Researcher: The target is the histidine triad nucleotide-binding protein from Aminiphilus.

Target sequence: MNEMCLFCGICRGAVAAQVIRQDEWTVSFRDINPVAPGHVLVVPRKHVPSAAQCDDPEMWGHLMCAVVETARAVGFEERGYRLVVNCGEEACQTIPHLHVHLLSGRRFSWPPG

Starting binder: GRPPKSEEELRRIAEEAIEKLLKLYGLEIKSGELYLIPMEEYDYYVFILIFTDKDGNKHAFMGHVMERSGAAAAMRISYEEAERLVALAQQ

Computed backbone of the complex, before any changes:
């Protein structure tokens, strides 16, 4: 079943992606269909289908630290950035593997959505 | 939740995601096959397109389509990985 996941495929090198950084727990890569001038995805290497199915505080810590480090690496810090985690169909989750959208490079609207 | 979409509708959505990827890479299909694989334990299908372009080069795309919302995404994968995954799904 993990064999059939696009993001697991990126993490093991079977699916091509513009990887920015990676560590023992996470991989960060550019979104192929960006919705902002800066759009990076940060994903756990472990297959976690959604945010609702991640009850491991250490994994959340790894993800958020990786997001911050990735934002620094790609230069998003000065302009600021927005983090989005979509969970479920109405929140527009399109890939059944937990991922954090790291968005930057333009003015974003408030409220979200 | 909303009811699941038919397999015909899910195939159409997968084809739309594929069309966007073809435009992104500047590729045209000469011949190919689209596999639609139900993930019965979950609420989505995997789709895999294995194709040959107009220049004779071999390519593959893989994607997911959520069976209730129709939300979909696709990415390029190696031809060899696509063949492996299709063979795995047919066991």
């Amino acid at each position: 079943m993990n064999e059939m996941c696009l993001f697991c495929g990126i993490c093991r090198g079977a699916v091509a992606a513009q990887v920015i950084r990676q560590d023992e727990w996470t991989v960060s890569f550019r979104d192929i269909n960006p919705v902002a001038p800066g759009h990076v995805l940060v994903v756990p290497r472990k297959h976690v289908p959604s945010a609702a199915q991640c009850d491991d505080p250490e994994m959340w810590g790894h993800l958020m630290c990786a997001v911050v480090e990735t934002a620094r690496a790609v230069g998003f810090e000065e302009r600021g950035y927005r983090l989005v985690v979509n969970c479920g169909e109405e929140a527009c989750q399109t890939i059944p593997h937990l991922h954090v959208h790291l968005l930057s490079g333009r003015r974003f609207s408030w409220p979200p959505g | 939740g909303r009811p699941p979409k038919s397999e015909e509708e899910l195939r159409r959505i997968a084809e739309e995601a594929i069309e966007k990827l073809l435009k992104l890479y500047g590729l045209e299909i000469k011949s190919g096959e689209l596999y639609l694989i139900p993930m019965e334990e979950y609420d989505y299908y995997v789709f895999i397109l294995i194709f040959t372009d107009k220049d004779g080069n071999k390519h593959a795309f893989m994607g997911h389509v959520m069976e209730r919302s129709g939300a979909a995404a696709a990415m390029r994968i190696s031809y060899e990985e696509a063949e492996r995954l299709v063979a795995l799904a047919q066991q």

Modeller: All structures and binding changes here are computed predictions, not measurements.

Researcher: Characterise the binding outcome of the binder edits R68->Y, A74->H and R76->M.

Modeller: Predicted binding is impaired. Loop residue Y68 rests against target E89, which arginine only grazed, but H74 and M76 on strand 4 remain marginal, and binder H64 loses target P96. Removing two arginines may cost attraction to the target's acidic residues.

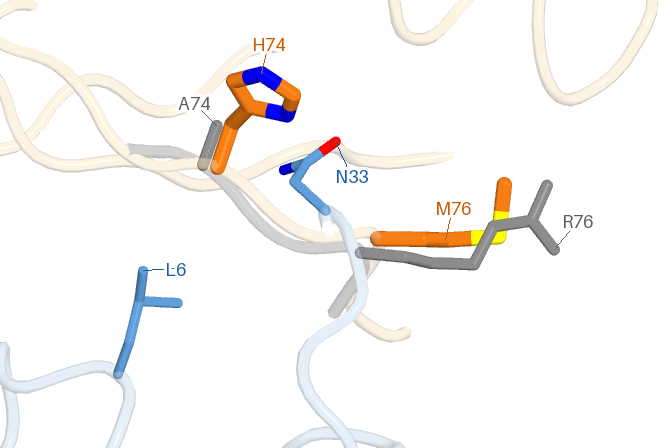
R76->M and A74->H near target L6 and N33, with old side chains gray, new ones orange and target residues blue. In every panel, a dashed line is a polar contact in that particular model; some don't hold up in repeat predictions, and the text doesn't count them.

Researcher: Do L24->I, V46->A and S69->D weaken the interaction?

Modeller: No, the predicted interaction is essentially unaffected, and the incumbent stays. I24 on helix 1 loses target I32, A46 on strand 2 hardly reaches target M4, and loop residue D69 puts negative charge beside target E89. New contacts may compensate, including binder I37 against target M4.

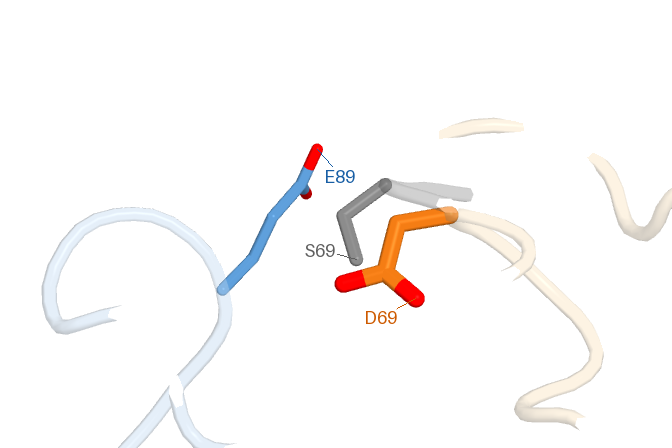
S69->D beside target E89.

Researcher: How would A72->P, I77->T and L85->M change the interaction?

Modeller: They would be expected to weaken it. Loop residue T77 keeps target V15 and adds a hydrogen bond to target A14's backbone, but M85 on helix 2 loses target E3. Proline also removes a backbone hydrogen-bond donor, which may unsettle strand 4.

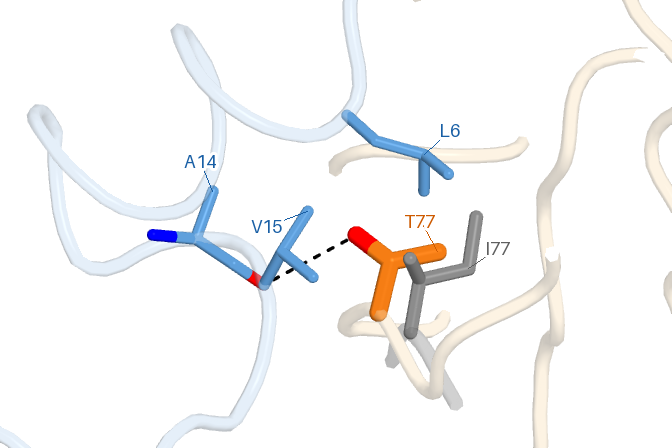
I77->T with target L6, A14 and V15.

Researcher: How would binding shift with M62->I, G63->M and H64->F?

Modeller: It would likely weaken sharply, with no reliable complex predicted. On strand 3, M62 originally contacts target M4 and L6, while H64 hydrogen-bonds to target M4's backbone and nestles among C5, L6, I95 and P96. Phenylalanine cannot make that bond, and replacing glycine may add crowding.

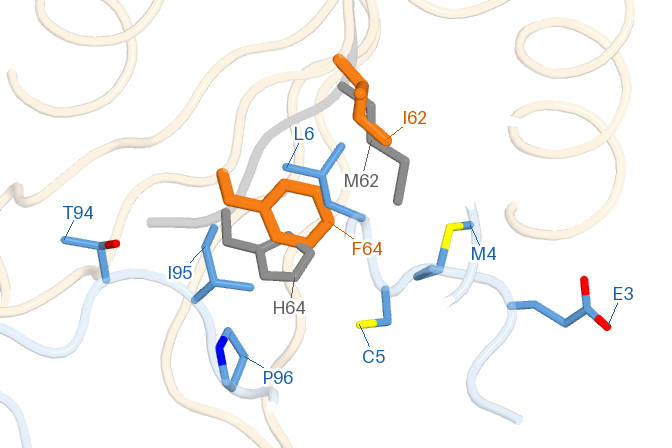
H64->F and M62->I amid target E3 to L6 and T94 to P96.

Researcher: Do V46->I, M66->T and A71->Y leave binding intact?

Modeller: Yes, essentially untouched in the prediction, so the incumbent stands. I46 keeps target M4, T66 on strand 3 moves closer to target T94, and Y71 on strand 4 touches T94 as alanine did. Binder H64 switches its hydrogen bond from target M4's backbone to T94's, suggesting that contacts are merely traded.

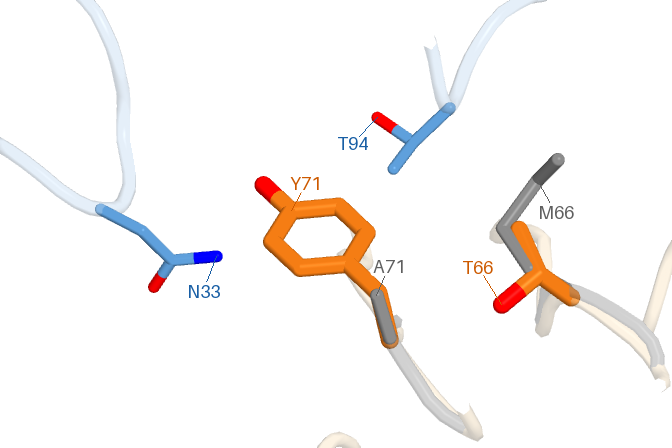
A71->Y and M66->T near target N33 and T94, with the old binder overlaid on the new pose.

Researcher: Characterise the outcome of E41->N, A73->E and E81->V.

Modeller: Modelled binding is impaired. Loop position 41 makes no lasting contact either way. E73 on strand 4 sets a charge against the target's hydrophobic I95, probably a poorer match than alanine. On helix 2, V81 gives up glutamate's salt bridge to target R12 and scarcely reaches A14.

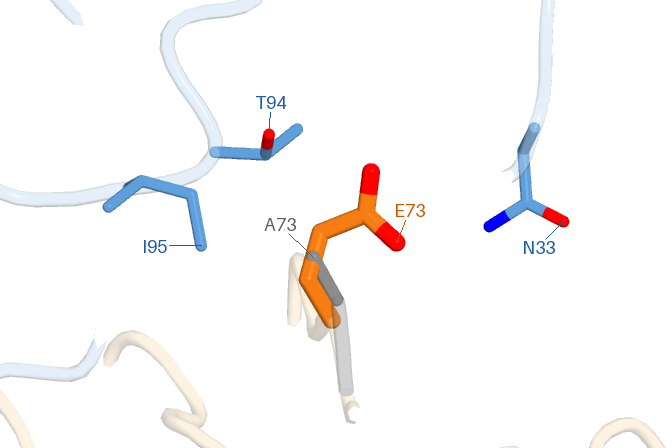
A73->E near target N33, T94 and I95.

Researcher: Do R2->L, Y25->N and E81->R weaken the interaction?

Modeller: Yes, they are predicted to weaken it. R81 trades pairing with target R12 for a salt bridge to target E3, and now faces R12's like charge. On helix 1, N25 loses tyrosine's contact with target I32, and binder L24 loses I32 too. Near the binder's start, L2 no longer brushes target E89.

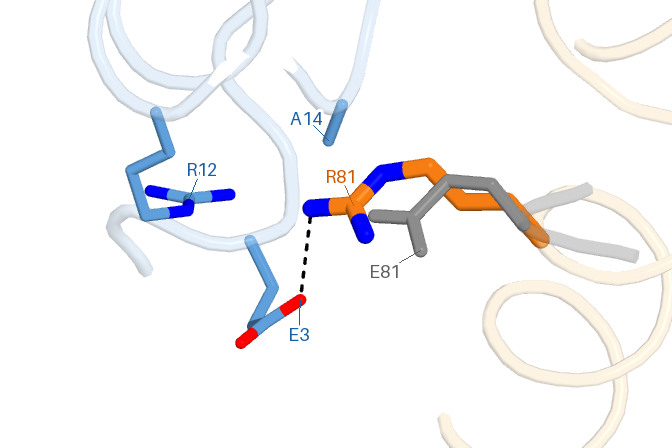
E81->R with target E3, R12 and A14.

Researcher: How would L21->M, M39->Q and E81->S change the interaction?

Modeller: The prediction is that they would weaken it. Position 21 on helix 1 still only skims target I32, and loop residue Q39 keeps target M4. Short S81 loses target R12 and A14, a plausible cause, though binder L88 also leaves target M4.

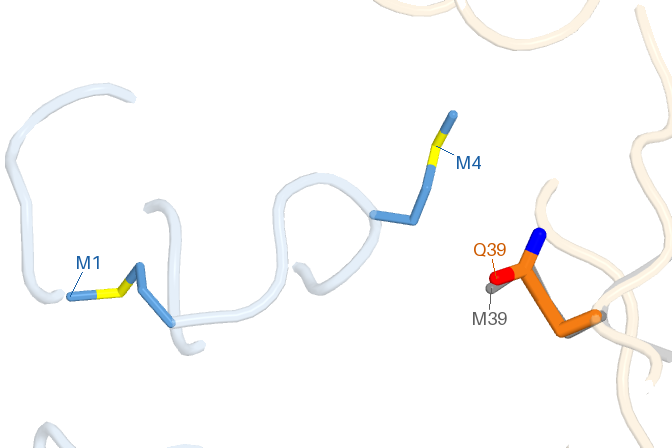
M39->Q near target M1 and M4.

Researcher: How would binding shift with S78->P, E81->S and L85->Y?

Modeller: It would likely weaken greatly, and no dependable pose emerges. Serine again removes the charge that pairs with target R12. Tyrosine may be too bulky where L85 meets target E3 and M4, and proline may distort the loop near target A14.

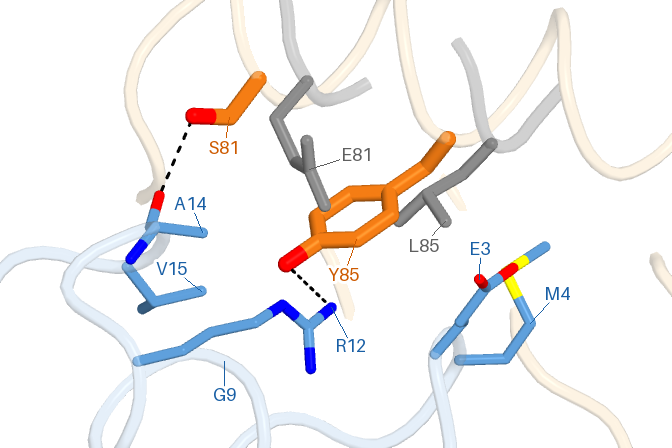
L85->Y and E81->S with target E3, M4, G9, R12, A14 and V15.

Researcher: Do A73->G, E81->K and R84->F leave binding intact?

Modeller: No, predicted binding is severely impaired, leaving no trustworthy pose. The edits remove the partners in both helix 2 salt bridges, binder E81 to target R12 and binder R84 to target E3. Lysine may repel R12, and glycine lacks the methyl group that meets target I95.

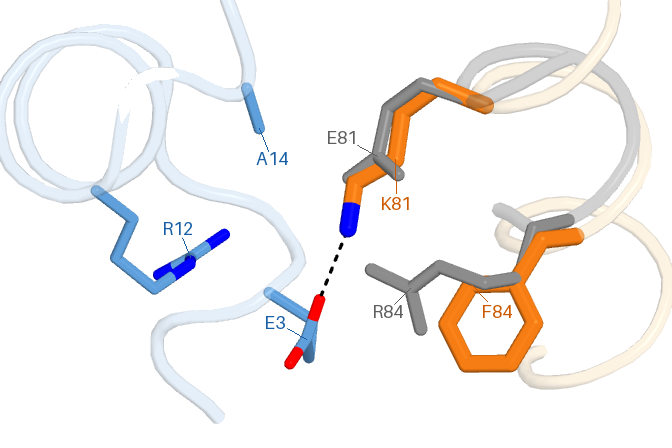
E81->K and R84->F near target E3, R12 and A14.

Researcher: Characterise the outcome of R68->S, A72->L and M75->L.

Modeller: Computed binding is impaired, although S68 gains a hydrogen bond to target E89. Position 72 stays peripheral. On strand 4, L75 keeps target L6 and V15 but exchanges I10 for I32, so methionine's longer, flexible chain may fit this hydrophobic patch better.

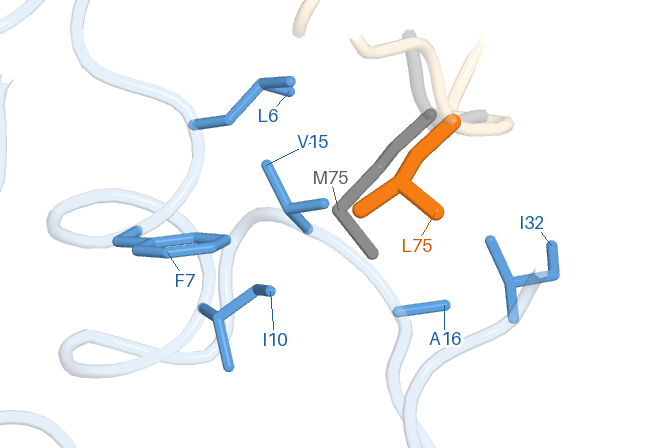
M75->L among target L6, F7, I10, V15, A16 and I32.

Researcher: Do R68->E, M75->E and A89->R weaken the interaction?

Modeller: Yes, the modelled interaction weakens. E68 brings like charge near target E89. E75 loses target L6 and I10, as might be expected of a carboxylate on a greasy surface. R89 on helix 2 reaches target M4, but neighbouring L88 loses target E3 and M4.

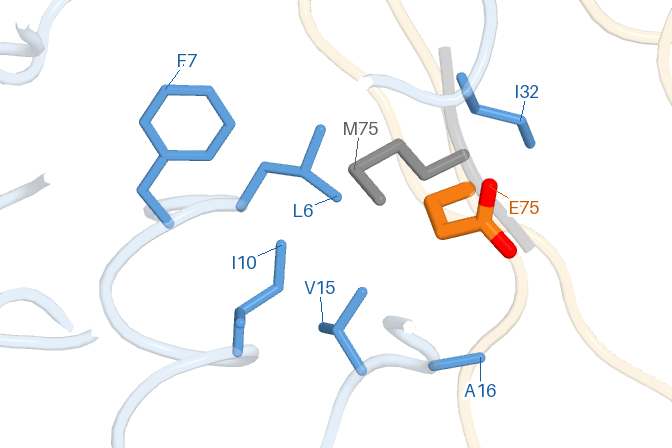
M75->E among target L6, F7, I10, V15, A16 and I32.

Researcher: How would H64->Y, I77->V and L85->R change the interaction?

Modeller: They would probably weaken it drastically, with no convincing complex. Tyrosine may overfill histidine's niche between target L6 and I95. Valine offers target V15 less surface, and arginine replaces the leucine against target M4. The blame cannot be apportioned.

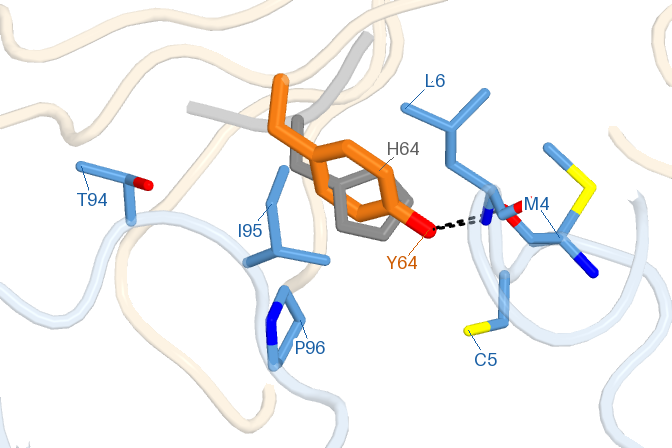
H64->Y amid target M4 to L6 and T94 to P96.

Researcher: How would binding shift with K23->R, Y44->D and E81->Y?

Modeller: It would probably strengthen greatly, and this candidate becomes the incumbent. Y81 hydrogen-bonds to target R12 and covers A14 and V15, without glutamate's like charge near target E3. D44 on strand 2 keeps target P96, and binder Y42 gains target P49 and P96, although H64 loses its hydrogen bond. R23 on helix 1 makes no persistent contact. Tyrosine's polar tip and broad ring plausibly help, but its effect is not isolated.

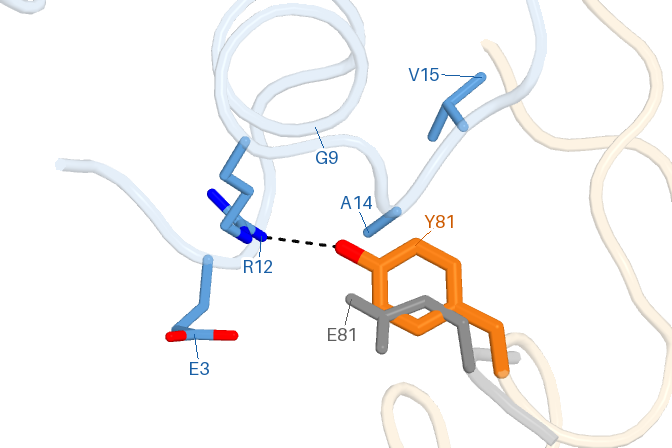
E81->Y with target E3, G9, R12, A14 and V15.

Researcher: Do Y42->N, M62->Y and A89->W leave the new incumbent's binding intact?

Modeller: No, they are predicted to impair it badly, and no credible pose remains. Asparagine removes the loop's ring that lies against target P49 and P96. Large aromatics at binder positions 62 and 89 may both crowd target M4.

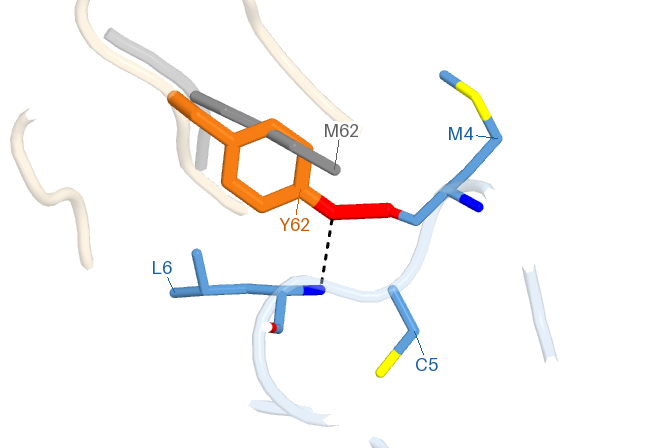
M62->Y beside target M4, C5 and L6.

Researcher: Characterise the outcome of S6->P, L24->M and M39->Q.

Modeller: Predicted binding improves, making this candidate the incumbent. Loop position 6 stays clear of the target, M24 brushes target N33 as well as I32, and Q39 retains target M4. These contacts hardly explain the gain. M39->Q also appears in an earlier, weaker candidate, so it earns no separate credit.

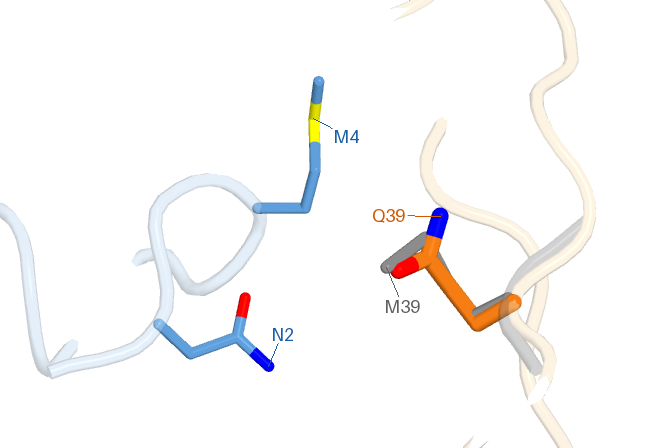
M39->Q near target N2 and M4.

Researcher: Which design is best overall?

Modeller: The one carrying S6->P, K23->R, L24->M, M39->Q, Y44->D and E81->Y. It has a confidently modelled interface and is predicted to bind far better than the start.

Final binder: GRPPKPEEELRRIAEEAIEKLLRMYGLEIKSGELYLIPQEEYDDYVFILIFTDKDGNKHAFMGHVMERSGAAAAMRISYEYAERLVALAQQ

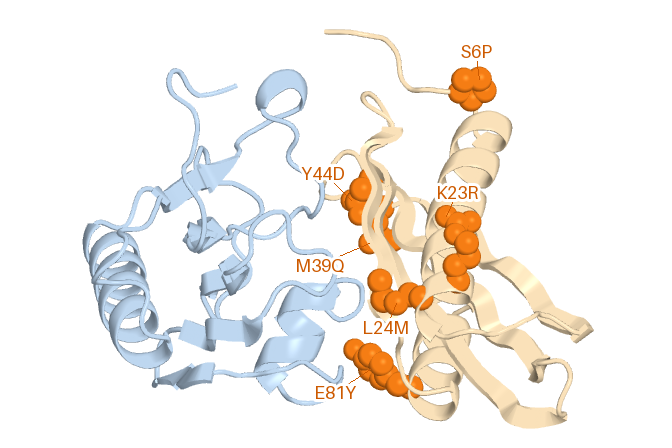
The final complex, with the target pale blue, the binder pale orange and side chains that differ from the start as orange spheres.

Researcher: What does this target want from a binder?

Modeller: The predictions favor hydrophobic cover for target M4, L6, I10 and V15, supplied by binder M62, M75, I77, L85 and L88. At the centre they favor H64, which touches target C5, L6, I95 and P96 and, in the final design, hydrogen-bonds to L6's backbone. Small A73 suits target I95, and Y42 covers the target's P49 and P96.

At the edges, they favor Y81 against target R12, A14 and V15, while binder R2 forms a salt bridge with target E89. Binder positions 46, 66 and 71 seem more tolerant.

They disfavor larger rings at 62 and 64, bulky replacements at 85, acidic residues at 73 and 75, and small or positive residues at 81. Because every candidate combines edits, these preferences remain inferences.